# Point mutations in a minibinder against DsrE

The target is the sulfur reduction protein DsrE from an unclassified Nitrospirota.

Target sequence: MKHVVVAIRSSPLTTTRVHEGFRMALGLTLSNHQVTVAYTGDGAGAALALDGETVQRPGLADSLDLFEACKIREIVEREALLPAQRDGVRRQVQPVDRAGLLDLFAQADVVIPW

Starting minibinder sequence: GIEELEKLAEKLANYLGKTVSPNAKRVIREALKKFKKDEKKARRMIREILELVIEIVPEEEKEKYREIKKLF

In silico complex, binder last:
Amino acid sequence: MKHVVVAIRSSPLTTTRVHEGFRMALGLTLSNHQVTVAYTGDGAGAALALDGETVQRPGLADSLDLFEACKIREIVEREALLPAQRDGVRRQVQPVDRAGLLDLFAQADVVIPW
Amino acid sequence: GIEELEKLAEKLANYLGKTVSPNAKRVIREALKKFKKDEKKARRMIREILELVIEIVPEEEKEKYREIKKLF
């Protein structure tokens, strides 16, 4: 068992990579690893509540629904959130400042930028 | 029905715990628990878990898990 951080750096509005990152986090869990998903930089938008326009692929919402079952920890870089985004962060996502992100990355066995 | 799904999912969880990982067993059980009031969604989530299992197992085992997925 390893602790793996999947660092989501791309917005769900501009790419399909976010869903691919979620599937990777789920697969790593099934491979008996402990996974944290960290929304950083432009990826902070993926920490927001989904709506019809941000969920263009049928599986994105389903993947998120499995995070609790997988005990996947979700965090978002506090400094990456725009003022308009701060009230829209999903309840299960924990904001963390950059010092906390450094600690998270330093403690992880693997950090996968996505 | 939901009773049939629960029985089948428990068999699946035990099997995946032996063939894939202890986490895979737990994930099936927790998904069933979370979605037990919505049989269609529970089945869909279990199929999604199995698609992920198919991606991570060796090539020679994938067809077996594809057949298992068809049961849900």

All structures and changes in binding described here are predictions of a computational model, not experimental observations.

Mutant 1. The mutation R44K replaces an arginine in the binder's third helix that lies against the target's Asp62 and forms a salt bridge with it. Predicted affinity is lower than that of the starting design, which is kept. Lysine preserves the salt bridge but not the packing, and a separate bridge between binder Glu48 and target Arg23 disappears. Positive charge alone is apparently not enough here, perhaps because the broad guanidinium group of arginine engages the aspartate better than a lysine amine does.

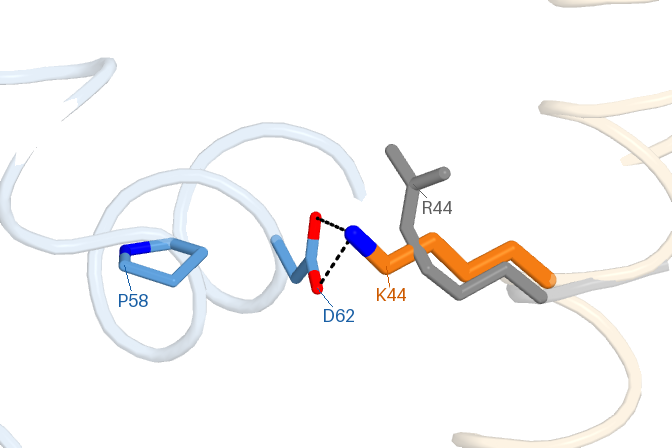
R44K beside target Pro58 and Asp62, with the old side chain in gray, the new one in orange and the target's residues in blue. Dashes in these pictures mark polar contacts in a single prediction; only those that persist from model to model count as bonds in the text.

Mutant 2. Leu52, also in the binder's third helix, rests against target Arg23, Leu26 and Leu30, and L52D exchanges it for aspartate. Predicted affinity is much lower, and the model cannot place the binder on the target with confidence. Although an acid might seem a good partner for Arg23, this position also covers the target's leucines. Burying a short, charged side chain against them probably costs both hydrophobic contact and favorable interactions with water.

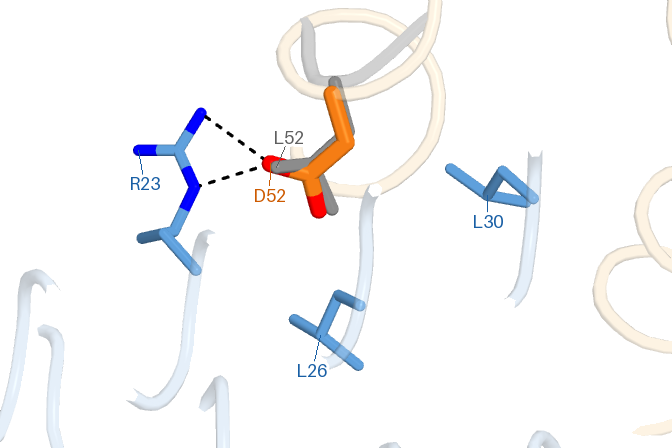
L52D with target Arg23, Leu26 and Leu30.

Mutant 3. V27P puts proline into the binder's second helix, in place of a valine that contacts target Leu30 and Cys70. The result is a much lower predicted affinity, with no reliable bound arrangement. Proline lacks the amide hydrogen needed for a helical hydrogen bond and restricts the backbone. It may therefore disturb both the valine's nonpolar contact and the helix that presents neighboring residues to the target.

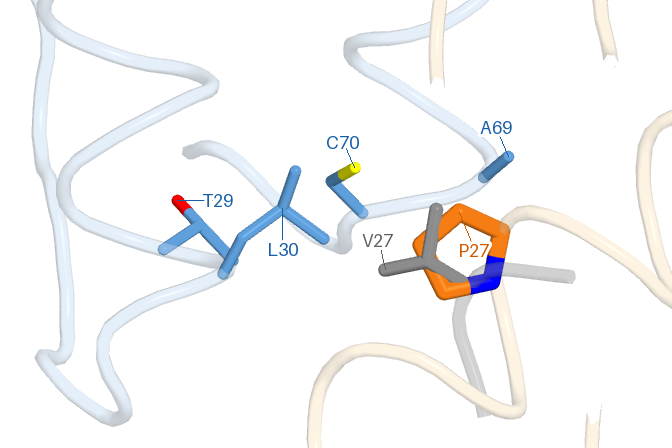
V27P with target Thr29, Leu30, Ala69 and Cys70.

Mutant 4. In the same helix, binder Glu30 leans on target Ala69, and E30Y replaces it with tyrosine. This mutant has lower predicted affinity. The tyrosine keeps the contact with Ala69, and it also lies against target Glu68 and hydrogen-bonds to it. Elsewhere, however, the backbone of binder Asn23 loses its hydrogen bond to target Asn32, and binder Lys34 loses its bond to the backbone of target Asp65. Accommodating the ring may shift the helix enough to cost more than the new contacts return.

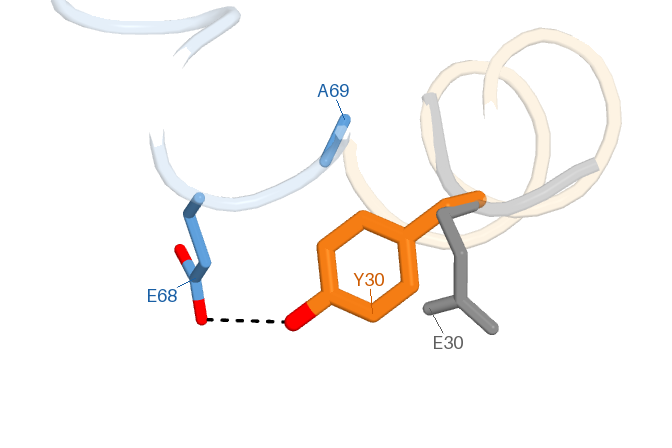
E30Y with target Glu68 and Ala69.

Mutant 5. N23Y changes an asparagine near the start of the binder's second helix. This residue hydrogen-bonds to the backbone of target Thr29 and His33, sits against Thr29 and Asn32, and bonds to Asn32 through both its side chain and its backbone. Predicted affinity is far lower, and no convincing complex emerges. A small amide can donate and accept hydrogen bonds in a confined space, and tyrosine is probably too large and too differently shaped to reproduce that network.

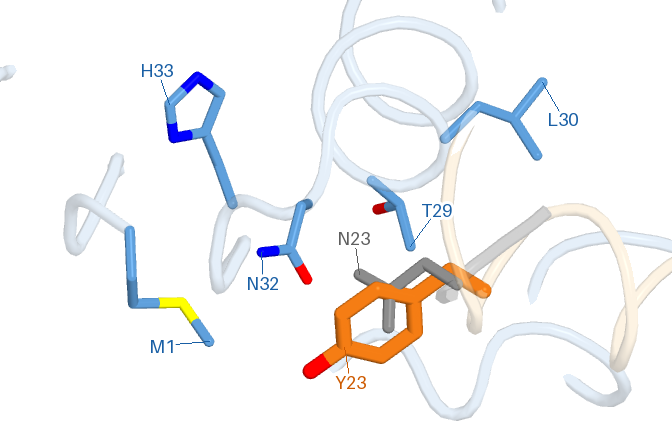
N23Y with target Met1, Thr29, Leu30, Asn32 and His33.

Mutant 6. Ala31, in the binder's second helix, only grazes target Leu66 and Ala69, and A31G removes its methyl group. Predicted affinity is lower, so the starting sequence remains the best design so far. Glycine retains just a faint contact with Ala69. Binder Asn23 also loses its hydrogen bond to the backbone of target His33, and binder Met45 no longer rests on target Asp62. Since glycine favors helices less than alanine does, these scattered losses may reflect a less firmly organized binding surface.

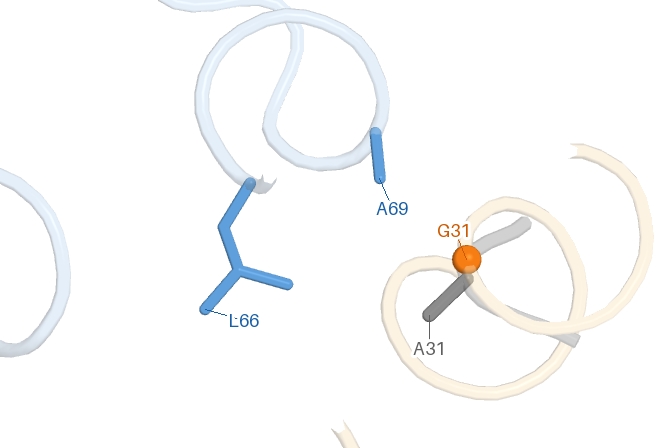
A31G with target Leu66 and Ala69.

Mutant 7. The mutation E48F substitutes phenylalanine for a glutamate in the binder's third helix that forms a salt bridge with target Arg23. Predicted affinity is higher, and this mutant becomes the best design so far. The salt bridge is gone, but the ring settles against target Leu26, Asp62, Ser63 and Leu66. Covering this partly hydrophobic surface seems to be worth more than the ion pair, which must compete with water. The mutation also removes a negative charge from the neighborhood of Asp62, which may help.

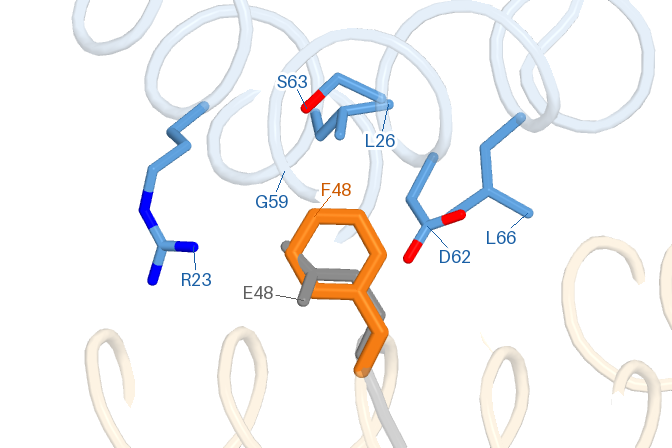
E48F with target Arg23, Leu26, Gly59, Asp62, Ser63 and Leu66.

Mutant 8. With E48F in place, I49L alters the adjacent binder residue, an isoleucine in contact with target Leu30 and Leu66. The model again predicts higher affinity, and E48F+I49L is carried forward. Leucine touches the same target residues, while binder Met45 now reaches target Asp65 and binder Phe48 reaches target Arg23. Leucine is as nonpolar as isoleucine but branches farther from the backbone and suits a helix better. That difference in shape plausibly lets the surrounding side chains fit more closely.

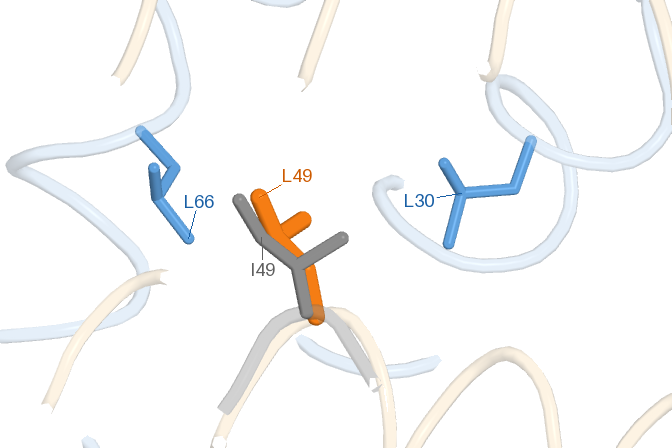
I49L with target Leu30 and Leu66.

Mutant 9. Glu55, farther along the binder's third helix, forms a salt bridge with target Arg23, and E55Y replaces it with tyrosine. Relative to E48F+I49L, predicted affinity is lower. The tyrosine finds no lasting contact with the target, and binder Met45 loses its contact with target Asp65. As at position 48, an aromatic ring replaces an acid, but here the ring apparently has no surface to cover in exchange for the lost salt bridge.

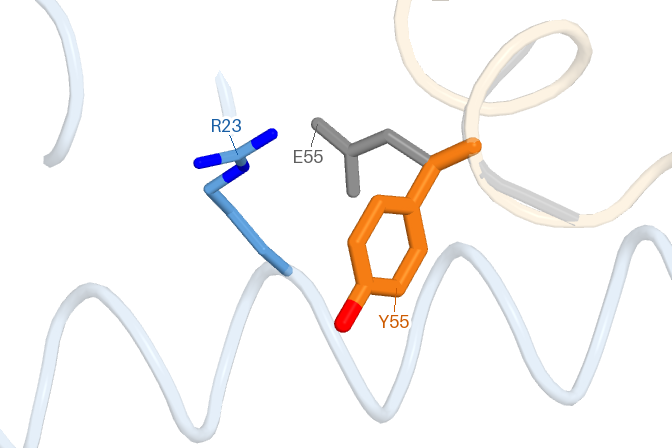
E55Y with target Arg23.

Mutant 10. E51Q converts a glutamate in the binder's third helix, only marginally in contact with target Arg23, into its neutral amide. Predicted affinity is higher, making E48F+I49L+E51Q the best design so far and the parent of the next mutant. Glutamine is just as marginally in contact with Arg23, so the contacts do not explain the gain. Reduced repulsion from nearby acids such as binder Glu55 is one possibility.

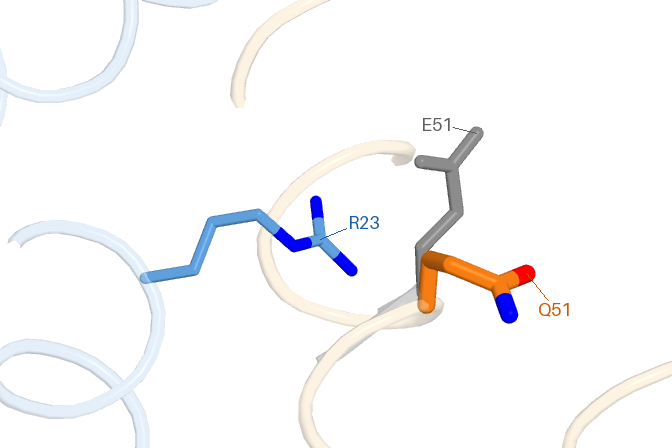
E51Q with target Arg23.

Mutant 11. L49K returns to binder position 49, replacing the leucine that lies against target Leu30 and Leu66 with lysine. Predicted affinity is much lower, and the binder's placement becomes uncertain. Lysine has a hydrocarbon stem, but its charged tip would probably be buried among nonpolar groups without a partner. Taken with the isoleucine and leucine results, this suggests that the site needs a hydrophobic side chain and is also sensitive to its shape.

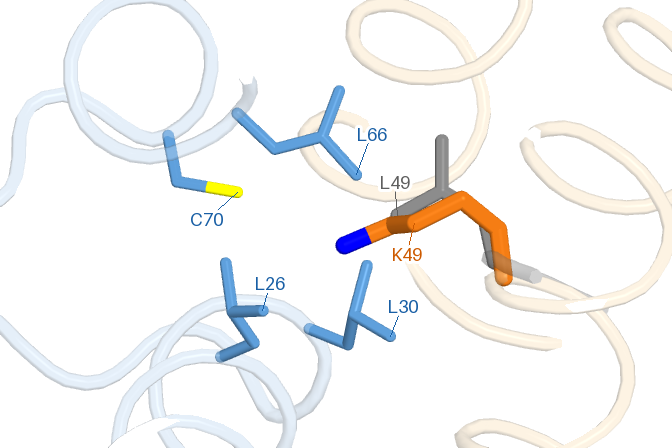
L49K with target Leu26, Leu30, Leu66 and Cys70.

Mutant 12. In the best design so far, binder Arg44 still forms its salt bridge with target Asp62, and R44Q substitutes glutamine. The mutant's predicted affinity is far lower. Gln44 hydrogen-bonds to Asp62 and binder Lys41 gains a salt bridge with that same aspartate, while binder Met45 loses contact with target Asp65. A neutral hydrogen bond and a recruited lysine appear to be poor replacements for arginine. Together with R44K, this suggests that both the charge and the form of the guanidinium group matter.

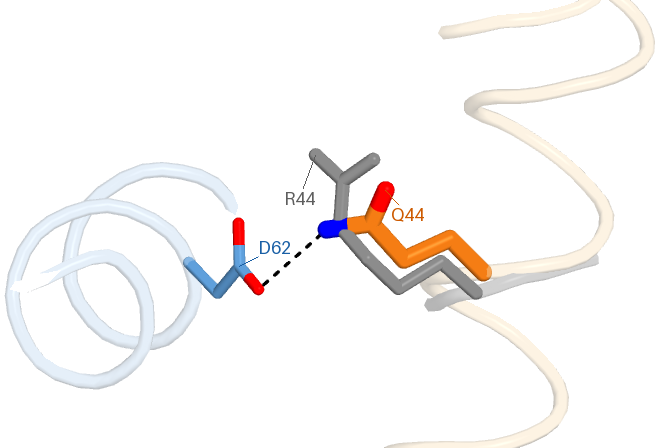
R44Q with target Asp62.

Mutant 13. E55D shortens binder Glu55, the salt-bridge partner of target Arg23, by one methylene group. Predicted affinity is lower than for the best design so far. Aspartate still forms the bridge, so the contacts alone do not account for the difference. The shorter side chain may reach Arg23 with less favorable geometry, and aspartate is also a poorer helix former. Of the residues tried here, glutamate seems to offer the best combination of charge and reach.

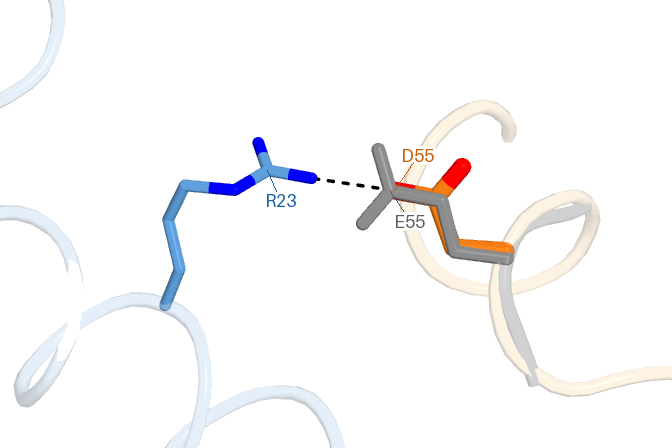
E55D with target Arg23.

Mutant 14. Phe35, in the binder's second helix, lies against target Asp65, and F35L replaces its ring with a smaller aliphatic side chain. Much lower affinity is predicted. Leucine makes no persistent contact with the target, and binder Met45 also loses its contact with Asp65. The ring probably supplies the bulk needed to reach the target and may support the methionine as well, so hydrophobicity alone does not appear sufficient.

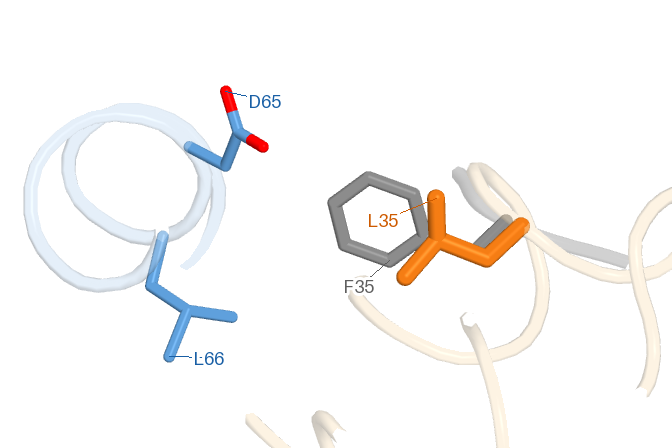
F35L with target Asp65 and Leu66.

Mutant 15. L32F enlarges a leucine in the binder's second helix that has no regular contact with the target. Predicted affinity is essentially unchanged, and the mutation is not carried forward. Phenylalanine also stays clear of the target, which probably explains why the added bulk makes little difference.

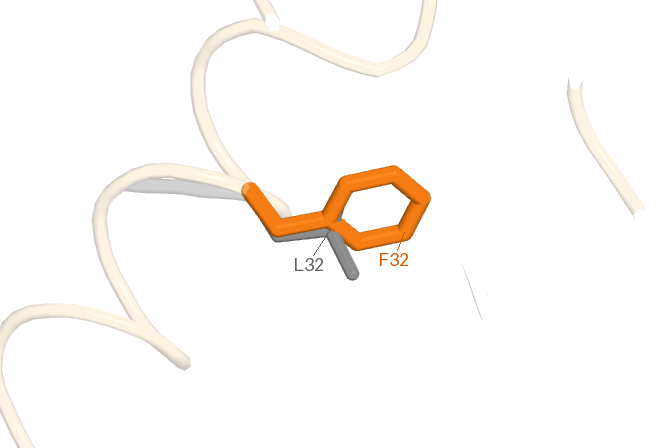
L32F, with no target residue close enough to be drawn.

Mutant 16. Pro22, at the beginning of the binder's second helix, just brushes target Asn32, and P22E changes it to glutamate. The mutation gives a lower predicted affinity and is not kept. Glutamate has the same slight contact with Asn32, leaving no direct explanation at the interface. Proline often fits well in the first turn of a helix, and its rigidity may help position the flanking binder residues Ser21 and Asn23, both of which hydrogen-bond to the target.

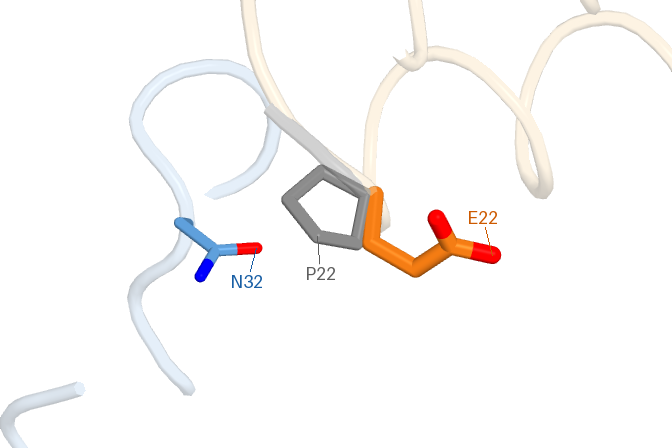
P22E with target Asn32.

The best design overall is E48F+I49L+E51Q. Its predicted affinity is much higher than that of the starting design, and its interface is modelled with confidence.

Final minibinder sequence: GIEELEKLAEKLANYLGKTVSPNAKRVIREALKKFKKDEKKARRMIRFLLQLVIEIVPEEEKEKYREIKKLF

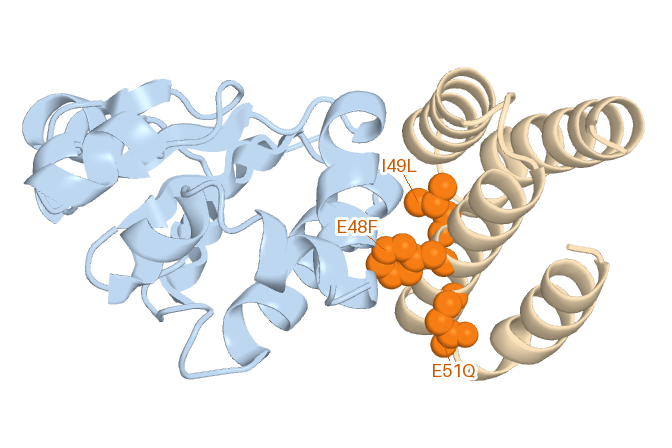
The whole final complex, with the target in pale blue, the binder in pale orange and the side chains that differ from the start as orange spheres.

For this target, the predictions favor a binder that covers the nonpolar patch formed by target Leu26, Leu30, Leu66 and Cys70. Binder Val27, Phe48, Leu49 and Leu52 provide much of that cover, with an aromatic ring preferred to glutamate at position 48 and leucine preferred to isoleucine at 49. Binder Met45 and Ile56 also touch the patch, although neither is varied here. Beside it, position 35 does better with phenylalanine than with leucine against target Asp65.

Around the patch, the predictions favor polar side chains of a particular size and shape: binder Arg44 opposite target Asp62, binder Glu55 opposite target Arg23, and the compact binder Asn23 against target Thr29, Asn32 and His33. Neutral glutamine is preferred to glutamate at binder position 51. Binder Ser21, Arg26, Lys34 and Lys41 add further hydrogen bonds and salt bridges in the model, but their importance is untested.

The predictions argue most strongly against placing a charge at binder position 49 or 52, putting proline at 27, crowding position 23, shrinking position 35 or neutralizing position 44. They also disfavor tyrosine at 30 or 55, glycine at 31 and glutamate in place of Pro22. Even substitutions that preserve a salt bridge, such as lysine at 44 or aspartate at 55, give lower predicted affinity, so the modelled interface appears to depend on side-chain shape as well as charge.